A nanobody against a Bradyrhizobium DUF1579 domain-containing protein

The surface this nanobody covers is a run of β-strands and adjoining loops on a DUF1579 domain-containing protein from Bradyrhizobium, where charged side chains lie among hydrophobic ones. All structures and binding outcomes here come from a model, and none has been measured.

Target sequence: MSLKLSVTQTSLAAACFALVALGAFPAEATLDALAGSWSGTGSMKPKDGQNERVRCKVAYNVTKPGRSLTLDLKCASEAYKMILSANIEQNGTDFSGNWFESEYRQGGKIYGSSVEDGLIEARIEGNTVAALVTIRTKGTHQSFVMDAPGAWVSQVAIELNKDSK

Starting nanobody: QVQLVESGGGLVQAGGSLRLSCAASGFTISRLIMYWYRQAPGKEREWVAAIFVRYGFTEYADSVKGRFTISRDNAKNTVYLQMNSLKPEDTAVYYCYVRRRRDYWGQGTQVTVSA

Predicted starting complex, target first:
Amino acid sequence: MSLKLSVTQTSLAAACFALVALGAFPAEATLDALAGSWSGTGSMKPKDGQNERVRCKVAYNVTKPGRSLTLDLKCASEAYKMILSANIEQNGTDFSGNWFESEYRQGGKIYGSSVEDGLIEARIEGNTVAALVTIRTKGTHQSFVMDAPGAWVSQVAIELNKDSK
Amino acid sequence: QVQLVESGGGLVQAGGSLRLSCAASGFTISRLIMYWYRQAPGKEREWVAAIFVRYGFTEYADSVKGRFTISRDNAKNTVYLQMNSLKPEDTAVYYCYVRRRRDYWGQGTQVTVSA
């Protein structure tokens, strides 16, 4: 009796190990966990004047898993409305992109990283101002804080919950 | 456990310089945004400077731009605030601050600028 083990044993077992090794990284380290629609309220602090309540909706749409996503943001207060879109490219825990806001016709760049599970730090650049952003996400809750000293609005703080269908 | 310890404050004459340090422990600063705030007597705490440590990007309040420089040393897990051309209006307690899953503040260091 002669067994020829040199041929077929390697194919399925090796593929399984390779898939396990490749799959450990991307999903937990990327922005893809934000995917879906979120809504909530918060405040904006103008440079001059009183804080205003804002209501926001944001949608994150993954276009290429671990690589590309878009976001669409709509915020409104008593006095102001913002409609912003962005295209974001990811490379590991780092990301960069471009944003455009249609009410005031402004745009610029975004870059940042996913620092630890549920913590994102970013810089948003415009023509005359920059902002620093911290996003904290836990389950279906997200908090968003933006600091833009010297801008007309110096801080925005928003609490968001993931929309149910 | 997370700690932020500021040092380097003191009394200095107007036009002088000081360098503040914020030594961080219980976490690594290398991927975070680190902040300096200050609070003058009778005023609200105000943002002074920030550094996005990973990229080296810095932002400053208008009142200190051109005079103050924030920097870091990742090997020492420390951020610095170099303060030049100091004015009496810069008199305050200076705080190091970081946002993680919650907010962490240092205990502060006093800077006093005499006329």
């Amino acid at each position: 009796m002669s067994l020829k083990l040199s041929v077929t044993q390697t194919s399925l077992a090796a593929a399984c190990f390779a898939l396990v090794a490749l799959g450990a990284f991307p999903a937990e380290a990327t922005l893809d966990a934000l995917a879906g629609s979120w809504s909530g309220t918060g405040s904006m602090k103008p440079k001059d004047g009183q804080n205003e309540r804002v209501r926001c909706k944001v949608a994150y749409n993954v276009t290429k898993p671990g690589r590309s996503l878009t976001l669409d943001l709509k915020c409104a207060s008593e006095a102001y409305k913002m409609i912003l879109s962005a295209n974001i490219e990811q490379n590991g825990t780092d990301f960069s992109g471009n944003w455009f806001e249609s009410e005031y016709r402004q745009g610029g760049k975004i870059y940042g990283s996913s620092v630890e599970d549920g913590l994102i730090e970013a810089r948003i650049e415009g023509n005359t101002v920059a902002a620093l952003v911290t996003i904290r996400t836990k389950g279906t809750h997200q908090s968003f804080v933006m600091d833009a000293p010297g801008a007309w609005v110096s801080q925005v703080a928003i609490e968001l919950n993931k929309d149910s269908k | 456990q997370v700690q932020l310890v500021e040092s380097g404050g003191g009394l200095v004459q107007a036009g002088g310089s000081l360098r503040l340090s914020c030594a961080a422990s219980g976490f690594t600063i290398s991927r975070l945004i680190m902040y300096w705030y200050r609070q003058a007597p009778g005023k609200e705490r105000e943002w002074v400077a920030a550094i996005f440590v990973r990229y080296g990007f810095t932002e400053y309040a208008d009142s200190v731009k051109g005079r103050f420089t924030i920097s870091r040393d990742n090997a020492k897990n420390t951020v610095y605030l170099q303060m030049n051309s100091l004015k009496p209006e810069d008199t305050a307690v200076y705080y190091c601050y970081v946002r993680r899953r919650r907010d962490y503040w240092g205990q502060g260091t006093q800077v006093t600028v005499s006329a």

Numbering runs sequentially along each chain and follows no antibody scheme. Each mutant carries one new mutation in the nanobody and is compared with the working design, the best so far, which at first is the starting sequence.

Q: What does Tyr55Leu in CDR2 do?

A: It is predicted to diminish binding sharply. Tyr55 rests on the target's Gly112 and hydrogen-bonds to its backbone, whereas the mutant has no reliable pose. Glycine leaves the strand exposed, and a flat ring probably covers it better than branched leucine.

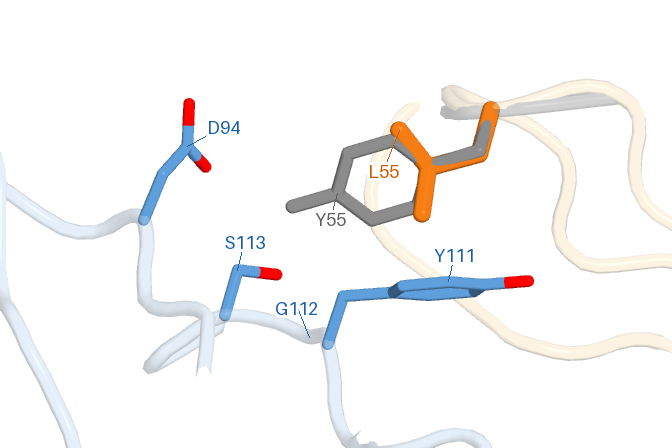
Tyr55Leu overlaid on the earlier pose, with the old side chain gray, the new one orange and target residues Asp94, Tyr111, Gly112 and Ser113 blue. Each close-up shows one of several predicted models, with close polar atoms joined by dashes; the discussion ignores those that don't recur across predictions.

Q: How does Arg101Ser in CDR3 fare?

A: This mutation is predicted to be damaging. Arg101 only grazes the target's Glu116, Asp117 and Arg136, yet with serine the model cannot place the nanobody confidently. Serine may be too short to engage that region.

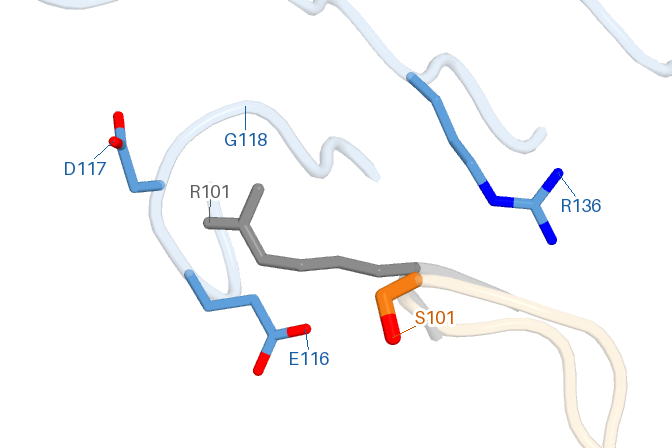
Arg101Ser with target Glu116, Asp117 and Arg136.

Q: What follows from Tyr35Asn in CDR1?

A: A large loss of binding is predicted. Tyr35 makes only glancing contact with the target's Leu132, Thr134 and Asp147, and the mutant's pose is uncertain. The smaller asparagine may leave a gap.

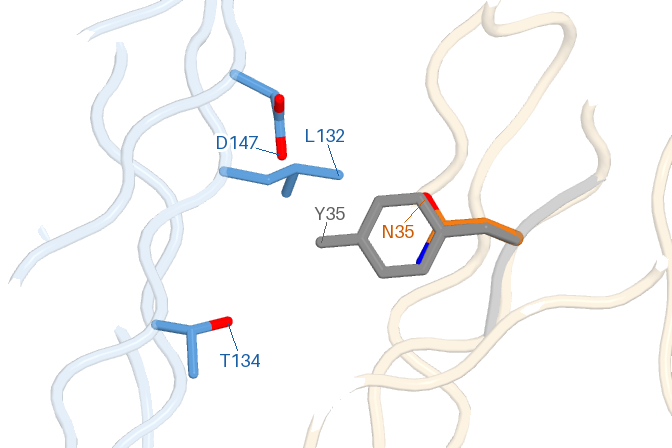
Tyr35Asn overlaid on the earlier pose, with target Leu132, Thr134 and Asp147.

Q: What is the effect of Glu59Lys in CDR2?

A: It is predicted to be very damaging. Glu59 forms a salt bridge with the target's Arg123 and lies against Leu132, while the mutant finds no dependable pose. Reversing the charge probably turns attraction to Arg123 into repulsion.

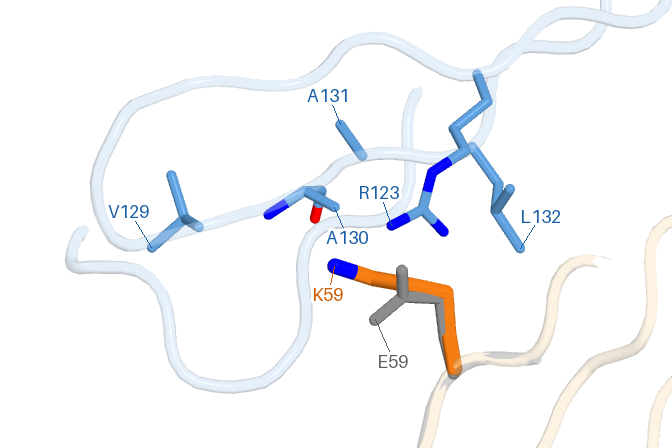
Glu59Lys overlaid on the earlier pose, with target Arg123, Ala130 and Leu132.

Q: How does Tyr35Lys compare?

A: Lysine is predicted to diminish binding greatly. Tyrosine's light contacts give way to an uncertain pose. Although the target's Asp147 is nearby, a positive charge alone is apparently not enough here.

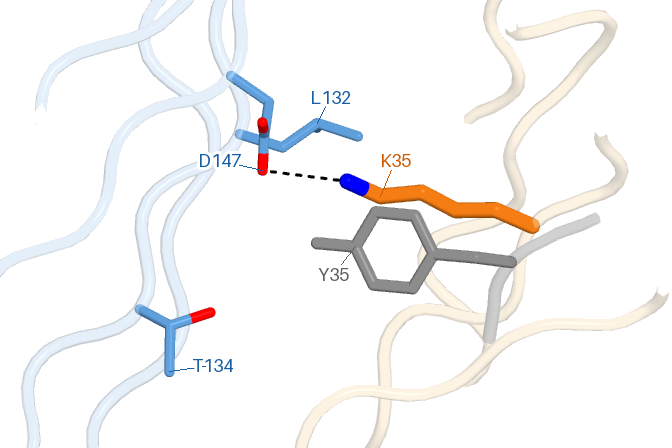
Tyr35Lys with target Leu132, Thr134 and Asp147.

Q: What does Arg101Gln do?

A: It is predicted to boost binding, and this mutant becomes the working design. Where arginine merely brushed the target, glutamine hydrogen-bonds to the backbone of Asp117. Its amide seems to sit at a suitable distance from that loop, which serine may not reach.

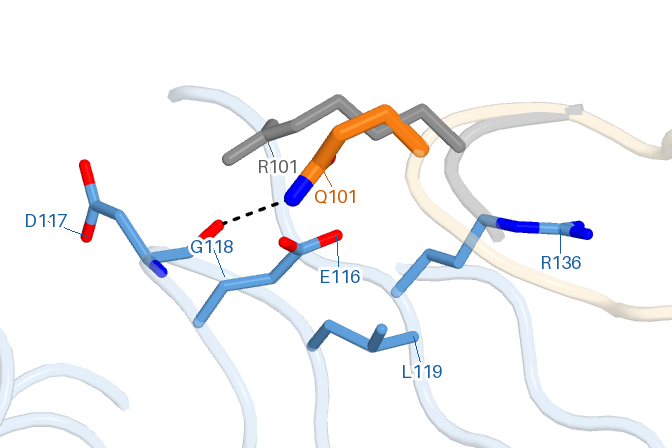
Arg101Gln with target Glu116, Asp117, Gly118 and Arg136.

Q: How does Tyr55Trp fare?

A: The mutation is predicted to be highly advantageous, and it joins Gln101 in the working design. Tryptophan gives up tyrosine's hydrogen bond in this model but spreads across the target's Asp94, Tyr111 and Gly112. The broader ring probably covers the exposed strand more fully, consistent with leucine's poor showing. The gain comes despite losing a salt bridge between the nanobody's Asp62 and the target's Lys47.

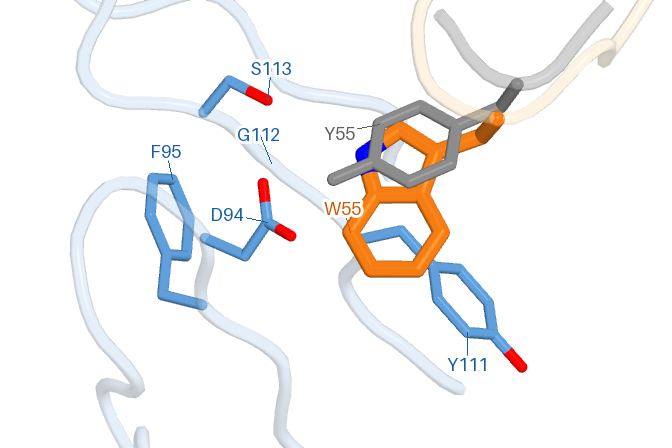
Tyr55Trp with target Asp94, Tyr111, Gly112 and Ser113.

Q: What happens with Arg100Ile in CDR3?

A: Predicted binding falls steeply. Arg100 makes a salt bridge with the target's Glu116 and a hydrogen bond from its own backbone to Arg136, and the mutant cannot be docked with confidence. Isoleucine has a backbone too but no charge, so the missing salt bridge is a likely cause.

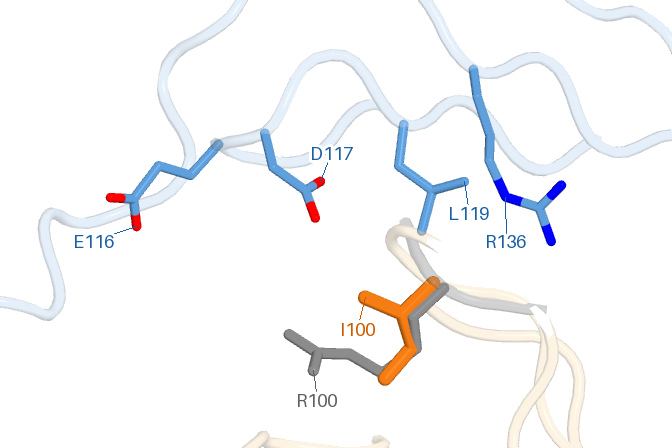
Arg100Ile with target Glu116, Leu119 and Arg136.

Q: What is the effect of Arg99Lys in CDR3?

A: It is predicted to be severely damaging. Arg99 hydrogen-bonds to the target's Thr134, presses against Thr134 and Val145, and pairs with Asp147. Lysine keeps the salt bridge and still touches Thr134, but loses the hydrogen bond and the Val145 contact. The return of the Asp62 bridge to the target's Lys47 does not compensate. Arginine's broad guanidinium group evidently offers more than charge.

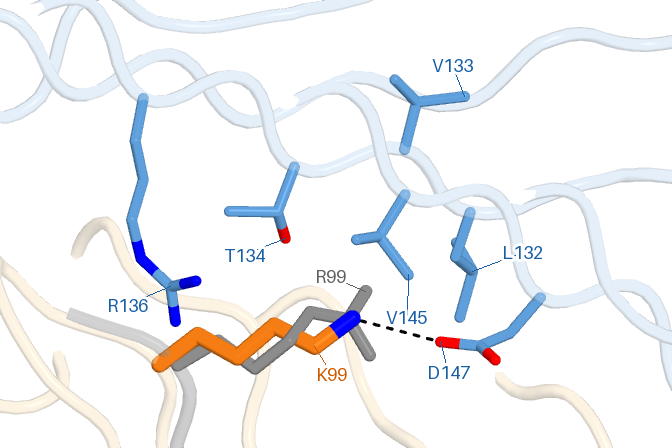
Arg99Lys with target Thr134, Val145 and Asp147.

Q: What does Arg102Asp in CDR3 do?

A: It is predicted to be tolerated, with essentially no change, and the working design keeps arginine. Either residue only skims the target's Arg136, which probably explains why reversing the charge matters so little.

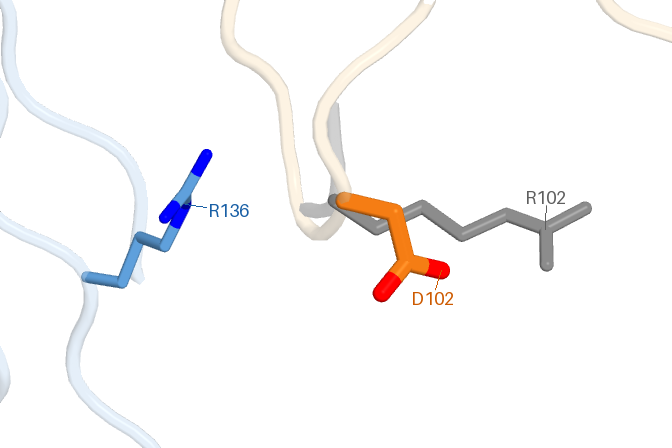
Arg102Asp with target Arg136.

Q: How does Leu32Phe in CDR1 compare?

A: Phenylalanine is predicted to diminish binding. Leu32 sits against the target's Val115 and Glu121, while the ring keeps Val115 and trades Glu121 for Glu116 and Leu119. Elsewhere, the nanobody's Trp55 gains a hydrogen bond to the target's Ser113, and its Arg31 stops packing against the target's Thr93. The extra bulk may displace CDR1, though the contacts give no clear explanation.

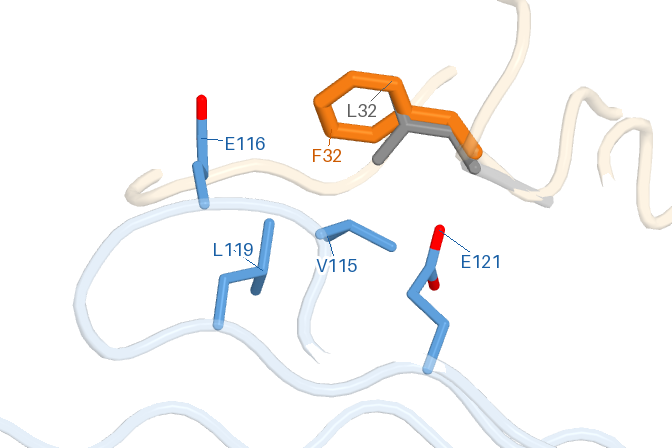
Leu32Phe with target Val115, Glu116, Leu119 and Glu121.

Q: What follows from Tyr35Arg?

A: Arginine is predicted to be advantageous and is carried forward with Trp55 and Gln101. Tyrosine's faint contacts with the target's Leu132 and Asp147 give way to a salt bridge with Asp147. The nanobody's Arg54 also settles against the target's Asp94, while its Glu59 leaves Leu132. Arginine may combine reach, charge and a flat end as asparagine and lysine cannot, although those were tested in an earlier design.

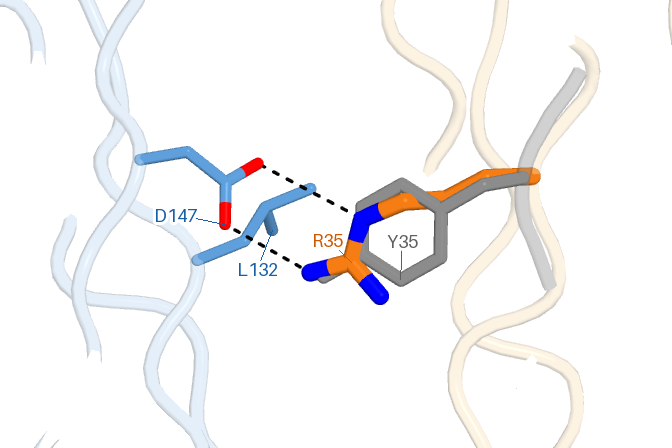
Tyr35Arg with target Leu132 and Asp147.

Q: What does Ile33Leu in CDR1 do?

A: This swap is predicted to diminish binding drastically. Ile33 fits against the target's Glu121 and Leu132, and its backbone hydrogen-bonds to Glu121. The mutant has no trustworthy pose. Since the two side chains are isomers, shape is the likely issue: isoleucine branches closer to the backbone and may help hold it in position.

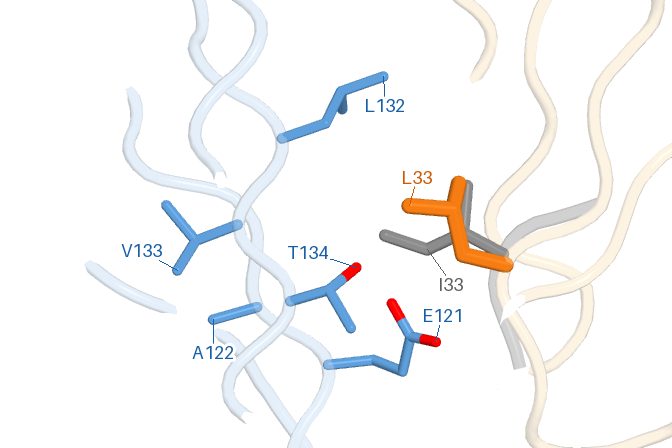
Ile33Leu with target Glu121, Leu132 and Thr134.

Q: How does Arg99Ile fare?

A: It is predicted to be damaging. Isoleucine touches the target's Thr134, Arg136 and Val145 but forfeits arginine's hydrogen bond and salt bridge. The nanobody's Arg35 picks up a hydrogen bond to Thr134 and, along with framework Trp47, packs against Asp147, while its Arg31 and Phe52 lose some packing. The milder penalty than lysine's may reflect the retained Val145 contact, or help from Arg35, which the lysine mutant lacked.

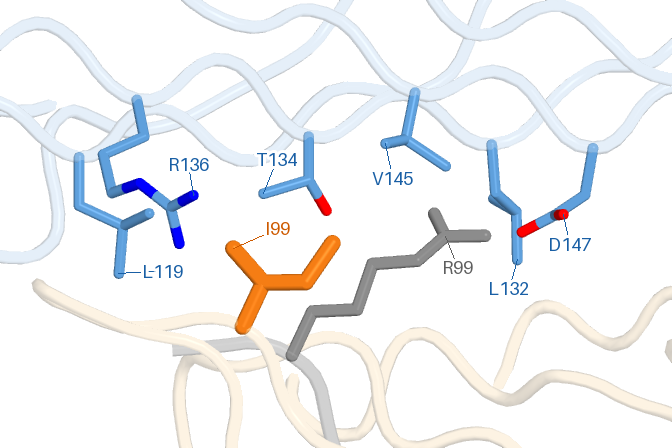
Arg99Ile with target Thr134, Arg136, Val145 and Asp147.

Q: What is the effect of Gln101Ser?

A: A large drop in binding is predicted. The hydrogen bond to the backbone of the target's Asp117 disappears, and serine only brushes Glu116 and Arg136. This supports the idea that the position needs a polar side chain with more reach.

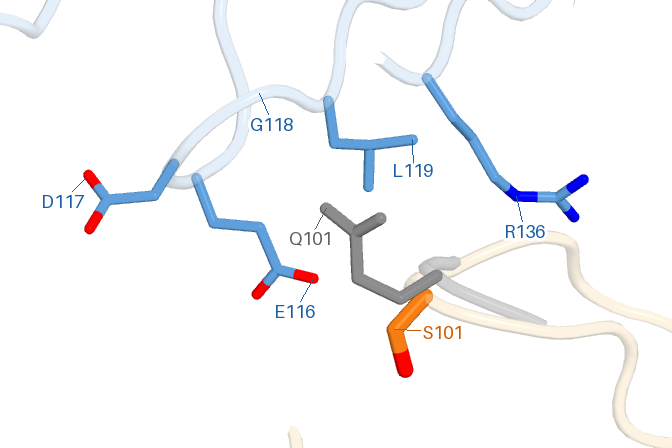
Gln101Ser with target Glu116, Asp117 and Arg136.

Q: What happens with Arg99His?

A: Histidine is predicted to be strongly damaging. Arginine's contacts with the target's Thr134, Val145 and Asp147 give way to an unreliable pose. Shorter and mostly uncharged, histidine presumably cannot serve all three at once.

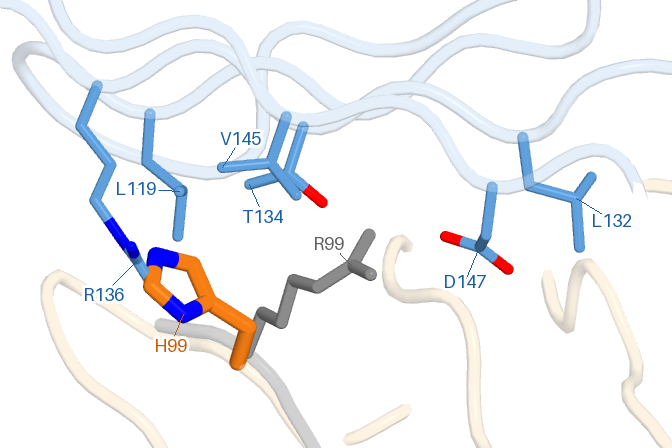
Arg99His overlaid on the earlier pose, with target Thr134, Val145 and Asp147.

The best design overall carries Tyr35Arg, Tyr55Trp and Arg101Gln. It is predicted to bind far better than the starting nanobody, and its interface is modelled with confidence. In this complex Trp55 also hydrogen-bonds to the backbone of the target's Gly112, as tyrosine did.

Final nanobody: QVQLVESGGGLVQAGGSLRLSCAASGFTISRLIMRWYRQAPGKEREWVAAIFVRWGFTEYADSVKGRFTISRDNAKNTVYLQMNSLKPEDTAVYYCYVRRQRDYWGQGTQVTVSA

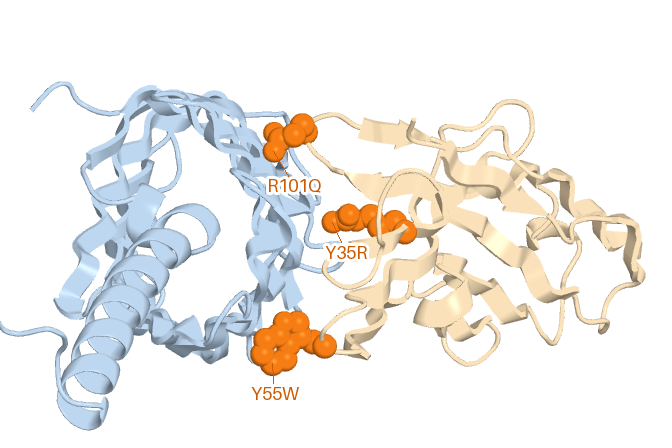
The whole final complex, with the target pale blue, the nanobody pale orange and the side chains that differ from the start as orange spheres.

For this target, the predictions favor aromatic cover over the strand bearing Tyr111 and Gly112, best supplied by tryptophan at nanobody position 55, alongside the untested Phe52 and Phe57. Near the target's Val115, Glu121 and Leu132 they favor aliphatic side chains of a particular shape, the nanobody's Leu32 and Ile33.

They also favor matched charges: arginines at nanobody positions 35 and 99 for the target's Asp147, arginine at 100 for Glu116, and glutamate at 59 for Arg123. Glutamine at 101 suits the backbone of the target's Asp117. The nanobody's Arg54 and Asp103 pair with the target's Asp94 and Arg136 but are untested, while position 102 accepts either charge.

The predictions argue against lysine as a stand-in for arginine at 35 or 99, removing or reversing a paired charge, and small side chains at 35 or 101. They also disfavor leucine at 33 or 55 and phenylalanine at 32, since hydrophobic residues do not appear interchangeable on this surface.